# Side-chain swaps in a nanobody against 4-oxalocrotonate tautomerase

The target is bacterial 4-oxalocrotonate tautomerase.

Target sequence: MPHIVVHLSGQPDAALTRKTVDTVAELTQSVLGKQLPVIAVTVQYIAADAWFIGGQSLAALGKSAFHLDISITDETNTKAEKARYLREVHAAMARLRPDLHEVSYIHVIDARGAAYGYGGKTQEYRHQQAGV

Starting nanobody, numbered sequentially along the chain: QVQLQESGGGLVQAGGSLRLSCAASGSSFKIIYMDWDRQAPGKQRELVATIFGFGSLLYADSVKGRFTISRDNAKNTVYLQMNSLKPEDTAVYYCNALVFSEERGSQEYWGQGTQVTVSS

This is the structural model for those sequences.
């Protein structure tokens, strides 16, 4: 039940937004084994002159960047799956934006099942209801 | 490996129609999205239309209402129906896809292009 927040540098772009959402949702399903109907993605844009890496703006560097936070229920993905997710998402974003800065962060957040959920229920509740 | 093959280009009079096809072939892959782009001589390549793996569609403002993108999953083929063609639609049309495979991860593929010429 992943909750995903993506920050993209630059100005809002409907095509980039859709491609990002579909790419991230596909990789979240294919690499992390999550169920598409409960993959939630939000996209926010931050102007290139308001985003800094090493003290320089992306506008000055002539680069784009992204930041992706994904929350997943703890103990549902391995180190290897997480590592592949970082690699695949970064590579896909670099294809969408050829000027992508390598210092674009992905944070896989292992959420405690008793403190995380959707639809008014914890993931711990859903785990117990499934008989595990 | 995925290969994309465009077809359906040609010469047409203004106001006419053409249907472009982009057939995708290869082993074990999933299409994340597929674009039609075009490039006229001396101009930058521009996005014309996108069909997403989840079914959403996008169109450039210049072609809305005239062009329709669609797919046939049984044939692994994406179509661009171009109606009410104008001389400014003259360009080489390329299909482009972002795909995922277990072997190669996410990869972008391009077709070779098909020429569309619209005479006035």
């Amino acid at each position: 039940m992943p909750h995903i927040v993506v920050h993209l540098s630059g100005q809002p772009d409907a095509a980039l937004t859709r491609k990002t959402v579909d790419t991230v949702a596909e990789l979240t399903q294919s690499v992390l084994g999550k169920q598409l109907p409960v993959i939630a993605v939000t996209v926010q844009y931050i102007a290139a002159d308001a985003w800094f890496i090493g003290g320089q703006s992306l506008a000055a560097l002539g680069k784009s960047a992204f930041h992706l936070d994904i929350s997943i229920t703890d103990e549902t993905n391995t180190k290897a799956e997480k590592a592949r997710y970082l690699r695949e998402v970064h590579a896909a974003m670099a294809r969408l934006r050829p000027d992508l800065h390598e210092v674009s962060y992905i944070h896989v957040i292992d959420a405690r099942g008793a403190a995380y959920g959707y639809g008014g229920k914890t993931q711990e509740y859903r785990h117990q209801q499934a008989g595990v | 490996q995925v290969q994309l093959q465009e077809s359906g280009g040609g010469l047409v009079q203004a106001g006419g129609s053409l249907r472009l096809s982009c057939a995708a072939s290869g082993s074990s892959f999933k299409i994340i999205y597929m674009d039609w782009d075009r490039q006229a001589p001396g101009k930058q390549r521009e996005l014309v239309a996108t069909i997403f793996g989840f079914g959403s569609l996008l169109y450039a403002d210049s072609v809305k209402g005239r062009f329709t993108i669609s797919r046939d999953n049984a044939k692994n083929t994406v179509y661009l129906q171009m109606n009410s063609l104008k001389p400014e639609d003259t360009a080489v049309y390329y299909c482009n896809a972002l795909v995922f495979s277990e072997e190669r991860g996410s990869q972008e593929y391009w077709g070779q292009g098909t020429q569309v010429t619209v005479s006035s």

All structures and effects of sequence changes described here are computed predictions, not measurements.

## Trial 1: Y33F + F52N

Y33F + F52N leaves predicted binding about the same, so the starting design stays. In CDR1, F33 meets target K19 and L96 just as the tyrosine does, suggesting the hydroxyl adds little. In CDR2, F52 lies across target R18, K19 and D22, whereas N52 reaches only D22, with a hydrogen bond that may offset the lost surface. Binder F54 also loses target A25.

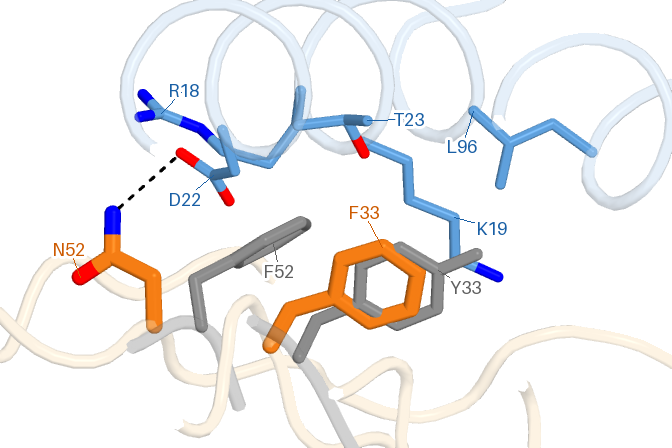
Y33F + F52N near target R18, K19, D22, T23 and L96, with old side chains gray, new ones orange and target residues blue. Dashes in these pictures mark polar contacts in a single prediction; some don't hold up in repeat predictions, and the text doesn't count them.

## Trial 2: D35G + F54P

With D35G + F54P, the modelled interaction gets far weaker, and both swaps are dropped. Binder D35 normally forms a salt bridge with target K19, while F54 in CDR2 covers target D22, A25 and L36. Glycine removes the charge, and proline removes the aromatic ring and constrains the backbone. The variant has no reliable pose, and either swap could be responsible.

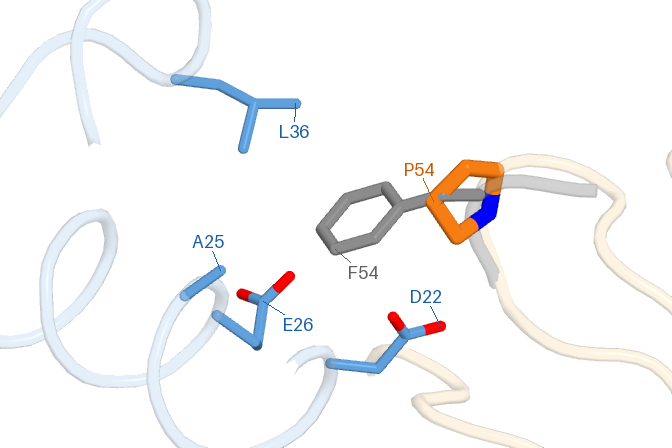
F54P, overlaid on the earlier design's pose, with target D22, A25, E26 and L36.

## Trial 3: S106V + E108Q

S106V + E108Q, both in CDR3, is predicted to improve binding and becomes the best design so far. S106 makes backbone hydrogen bonds to target E88 and R95. Valine keeps the one to E88 and settles against target L27, E88 and A92, a partly nonpolar patch that plausibly suits its methyl groups. Position 108 only grazes target R95 in either form. Binder L98 gains contact with target R95, and F100 with target E88. Valine offers the clearer explanation, though its effect is not isolated.

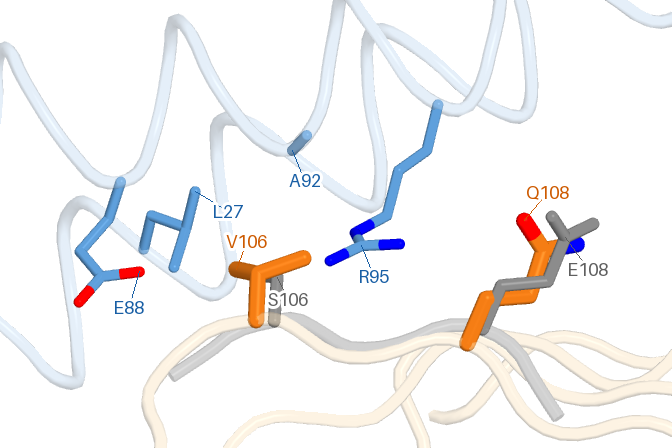
S106V + E108Q beside target L27, E88, A92 and R95.

## Trial 4: Y33F + E102Q

Predicted binding is stronger with Y33F + E102Q, and both swaps carry forward. F33 again keeps target K19 and L96. In CDR3, E102 has a salt bridge and a backbone hydrogen bond to target R84. Glutamine keeps the backbone bond, replaces the salt bridge with a hydrogen bond, and adds another to the backbone of target S30. An amide can donate as well as accept hydrogen bonds, which may help here, although the gain belongs to the pair.

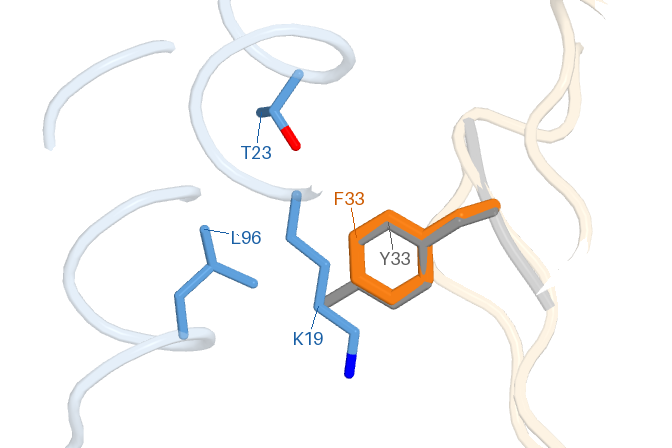
Y33F with target K19, T23 and L96.

## Trial 5: F54S + L98Y

F54S + L98Y makes no real difference to the prediction and is not kept. Binder S54 gives up the ring's contacts with target D22, A25, E26 and L36 for a hydrogen bond to target R18. In CDR3, L98 touches only target R95, while tyrosine also reaches T23, A92 and L96 and hydrogen bonds to the A92 backbone. A loss in one loop may be cancelling a gain in the other.

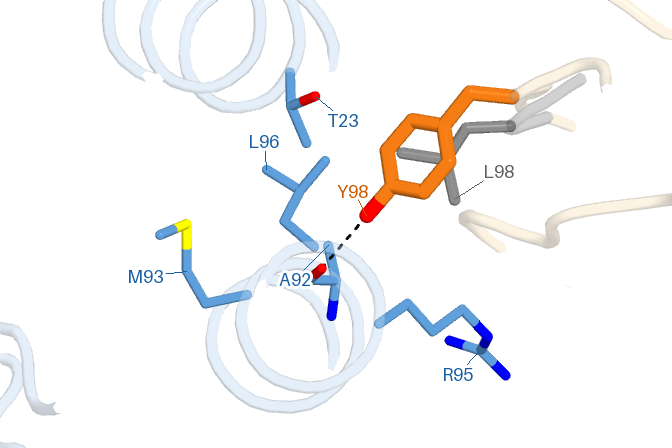
L98Y among target T23, A92, M93, R95 and L96.

## Trial 6: F52K + L98W

F52K + L98W comes out behind in the prediction, so the best design so far stands. Binder K52 forms a salt bridge with target D22, but it replaces a broad ring with a positive charge close to target R18, which probably repels it. W98 adds target L96 to the R95 contact. Elsewhere the changes are mixed: binder K30 and F100 gain contact with target E26, while binder I32, F33 and F54 lose target T23, L96 and E26, respectively.

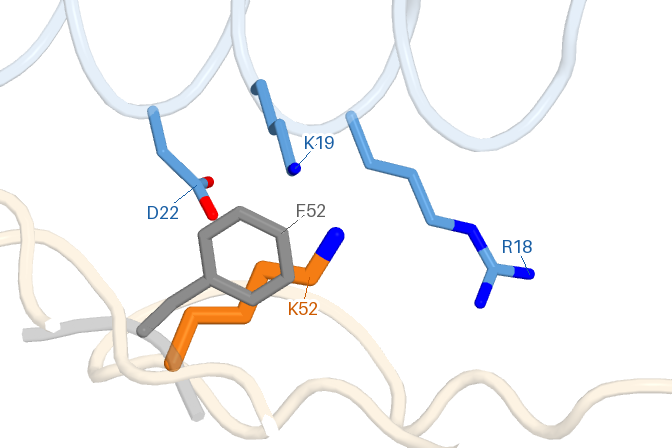
F52K next to target R18, K19 and D22.

## Trial 7: F33I + Q102R

The modelled interaction holds steady with F33I + Q102R, and neither swap is adopted. The smaller binder I33 retains target K19 but loses L96. R102 keeps the hydrogen bond to the target S30 backbone and its own backbone bond to target R84, despite bringing two positive charges together. Since both glutamine and arginine are accommodated, these backbone-involving bonds may matter more than charge at 102.

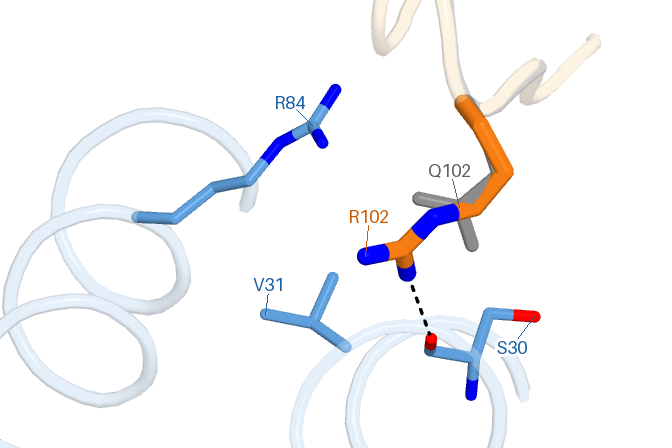
Q102R with target S30, V31 and R84.

## Trial 8: F100W + Q107E

F100W + Q107E, both in CDR3, finishes level in the prediction and is set aside. Tryptophan covers the same target L27, S30, V31 and E88 as phenylalanine and extends to R84. Binder Q102, however, loses its hydrogen bond to the target S30 backbone and one to R84, perhaps offsetting the larger ring. Like the glutamine before it, E107 only brushes target R95, with no salt bridge.

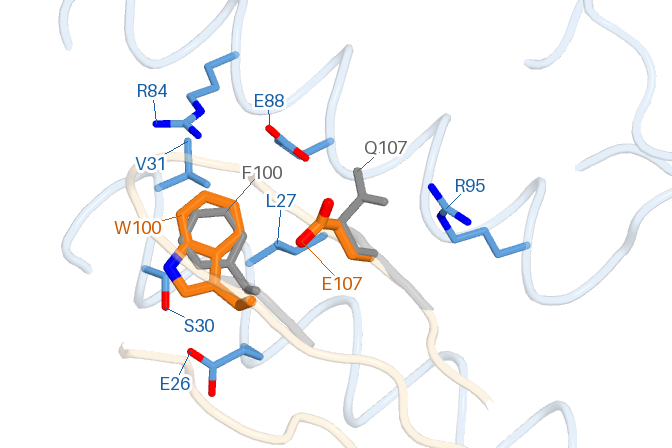
F100W + Q107E with target E26, L27, S30, V31, R84, E88 and R95.

## Trial 9: L98G + F100L

L98G + F100L is predicted to impair binding severely and is discarded. No dependable pose emerges. Glycine removes the binder side chain that rests on target R95, and leucine shrinks the ring covering target L27, S30, V31 and E88. Larger residues at these positions still gave defined complexes, so CDR3 probably needs bulk here, although extra flexibility from glycine could also contribute.

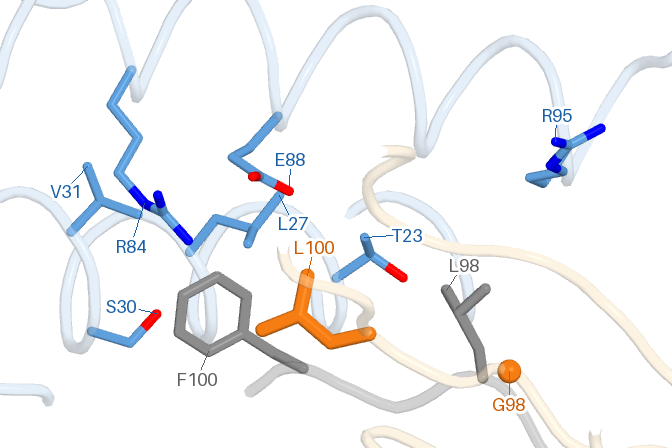
L98G + F100L with target T23, L27, S30, V31, R84, E88 and R95.

## Trial 10: F52Q + S56D

Predicted binding is weaker with F52Q + S56D, so neither CDR2 swap stays. Q52 hydrogen bonds to target R18 and still touches D22, but loses K19. D56 turns serine's hydrogen bond to target R18 into a salt bridge, while binder F54 loses target E26. The new polar contacts look reasonable but apparently do not repay the loss of the ring.

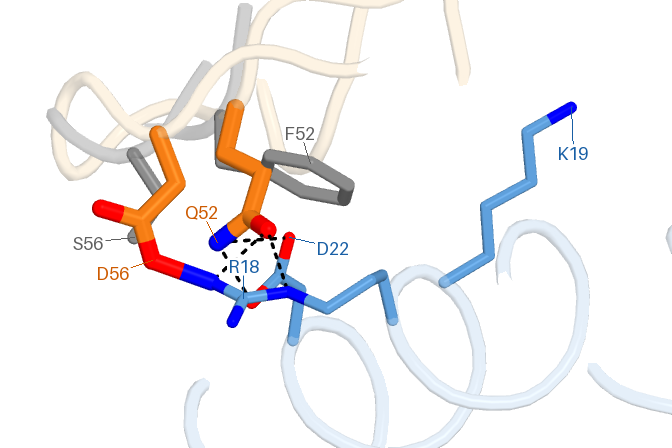
F52Q + S56D facing target R18, K19 and D22.

## Trial 11: F33D + F52D

F33D + F52D is predicted to diminish binding and is not retained. Binder D33 forms a salt bridge with target K19, and D52 with target R18. But D33 loses target L96 and sits near the like-charged target D22, and D52 loses the ring's contacts with K19 and D22. Binder I32 and F54 also shed contacts, though N96 and L98 pick up target K19. With opposite charges so close on this target helix, a nonpolar surface may fit more easily than a charged one.

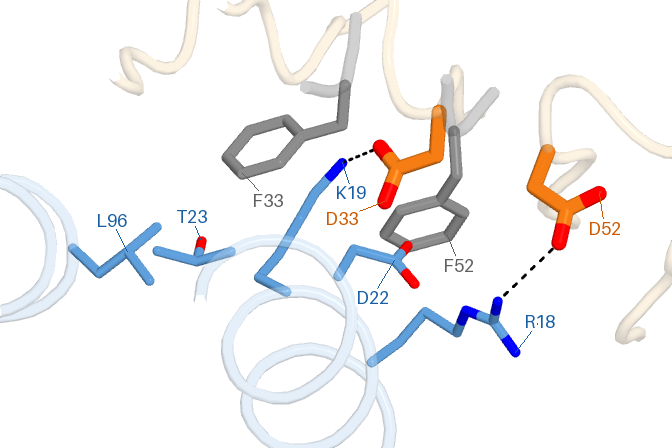
F33D + F52D with target R18, K19, D22, T23 and L96.

## Trial 12: I31L + Q107G

The modelled interaction gets stronger with I31L + Q107G, making this the best design so far. Position 31 in CDR1 has no consistent target contact with either residue, and 107 stays at the fringe of target R95. The gains appear next door, where binder V106 makes added contact with target E88 and Q108 now rests against R95. Glycine may let CDR3 settle closer, but the swapped residues' own contacts do not explain the result.

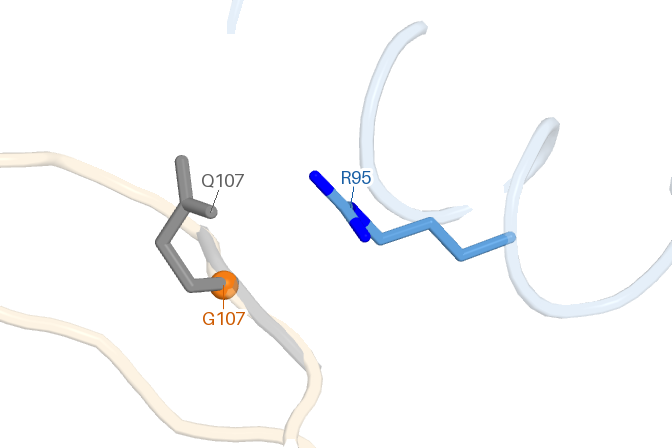
Q107G near target R95.

## Trial 13: M34S + F52N

M34S + F52N falls behind in the prediction and is dropped. Position 34 in CDR1 makes no lasting target contact either way, though shrinking it could disturb the nanobody's core. N52 again trades target R18 and K19 for a hydrogen bond to D22. This time binder F54 loses target D22, A25 and E26, while binder I32 picks up D22.

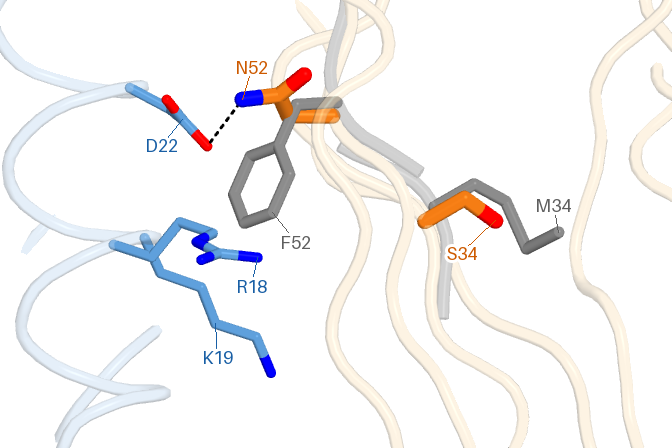
M34S + F52N with target R18, K19 and D22.

## Trial 14: F52N + S56I

F52N + S56I weakens the modelled interaction, leaving the best design so far unchanged. Binder I56 touches target R18 but cannot reproduce serine's side-chain hydrogen bond. N52 again holds only target D22, and binder F54 loses the same contacts as in the previous trial. That repetition suggests the F52 ring helps position F54.

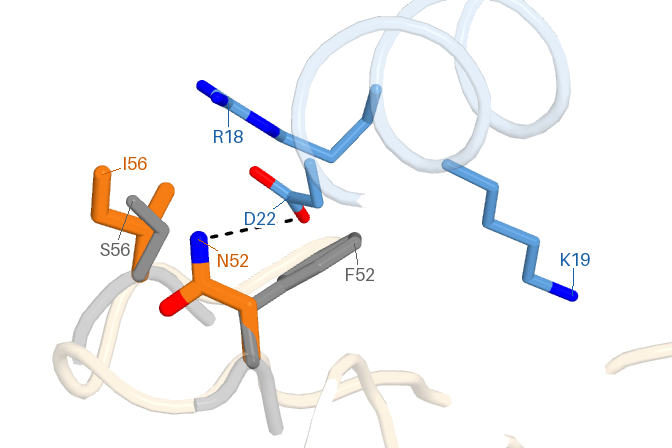
F52N + S56I beside target R18, K19 and D22.

## Trial 15: F29Y + K30N

Predicted binding is essentially unchanged by F29Y + K30N, and these CDR1 swaps are not kept. Neither ring at 29 engages the target consistently. Binder K30 lies against target E26 and forms a salt bridge with it, whereas asparagine hydrogen bonds to target E26 and S30. A neutral polar side chain seems an adequate substitute.

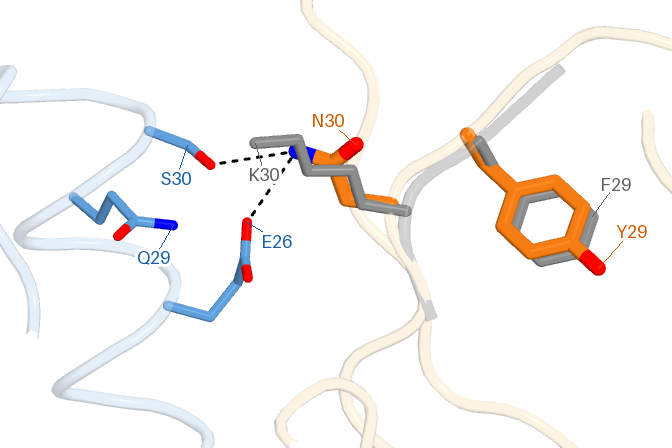
F29Y + K30N with target E26, Q29 and S30.

## Trial 16: F52N + V99T

F52N + V99T is predicted to impair binding and is rejected. Position 99 in CDR3 has no stable target contact as valine or threonine. N52 once more hydrogen bonds to target D22, and binder F54 loses target D22, A25 and E26, although binder L58 gains target A14. Recurring losses with different partner swaps point toward F52N. Its cost may depend on context, since in the level result of trial 1, F54 loses only A25.

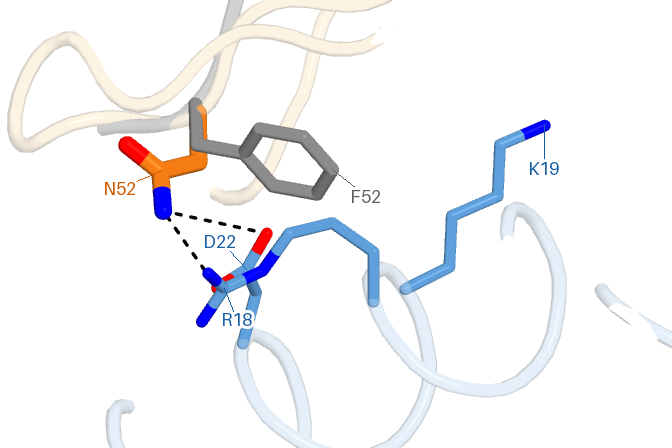
F52N against target R18, K19 and D22.

## Trial 17: I32Y + D35Q

With I32Y + D35Q, predicted binding is much weaker and no credible pose remains, so both swaps are discarded. Binder I32 normally fits against target T23 and E26, where tyrosine may be too large. Glutamine at 35 cannot form the salt bridge to target K19. Both variants that remove D35 fare very badly in the prediction, suggesting that this charge matters, but each carries another potentially disruptive swap.

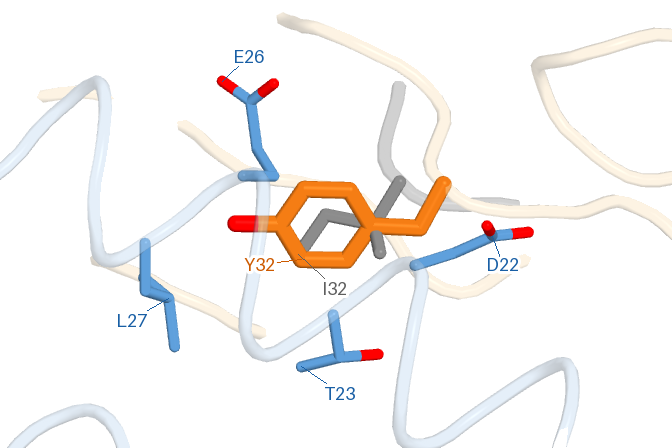
I32Y with target D22, T23, E26 and L27.

## The overall best design and what the target favors

The best design overall comes from trial 12 and carries I31L + Y33F + E102Q + S106V + Q107G + E108Q. Its predicted binding is far stronger than the starting nanobody's, and its interface is modelled with confidence.

Final sequence: QVQLQESGGGLVQAGGSLRLSCAASGSSFKLIFMDWDRQAPGKQRELVATIFGFGSLLYADSVKGRFTISRDNAKNTVYLQMNSLKPEDTAVYYCNALVFSQERGVGQYWGQGTQVTVSS

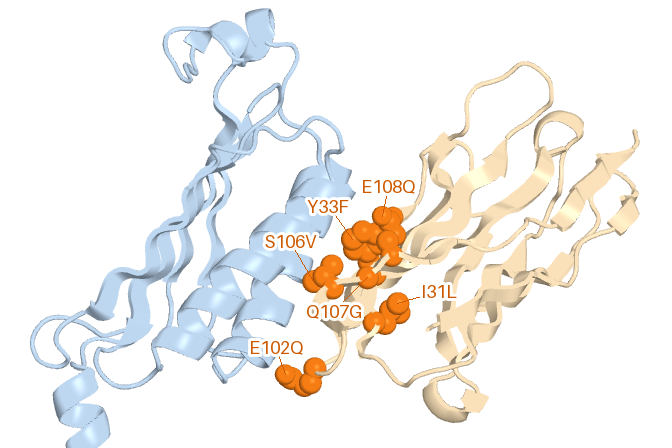
The whole final complex, with the target pale blue, the binder pale orange and side chains that differ from the start as orange spheres.

Along the target helix bearing R18, K19, D22 and E26, the predictions favor nonpolar cover with a few well-placed polar contacts. That means phenylalanine at binder 52 and preferably 54, a hydrophobic residue at 33, and the compact I32. Keep binder D35 paired with target K19, and a polar residue at 30 facing target E26. Binder S56 and L58 complete the contacts around target R18.

In CDR3, the predictions favor an aromatic ring at 100 over target L27, S30 and V31, and at least leucine's bulk at 98 beside target R95. They also favor valine at 106 against target L27, E88 and A92, glutamine at 102 linking target S30 and R84, and glycine at 107 next to Q108, which meets target R95.

Avoid trading F52 for a polar or charged residue, even one that makes a salt bridge. The largest predicted losses come from shrinking 98 and 100 together, or from removing D35 alongside proline at 54 or tyrosine at 32. Every trial changes a pair of residues, so each single-position preference remains an inference.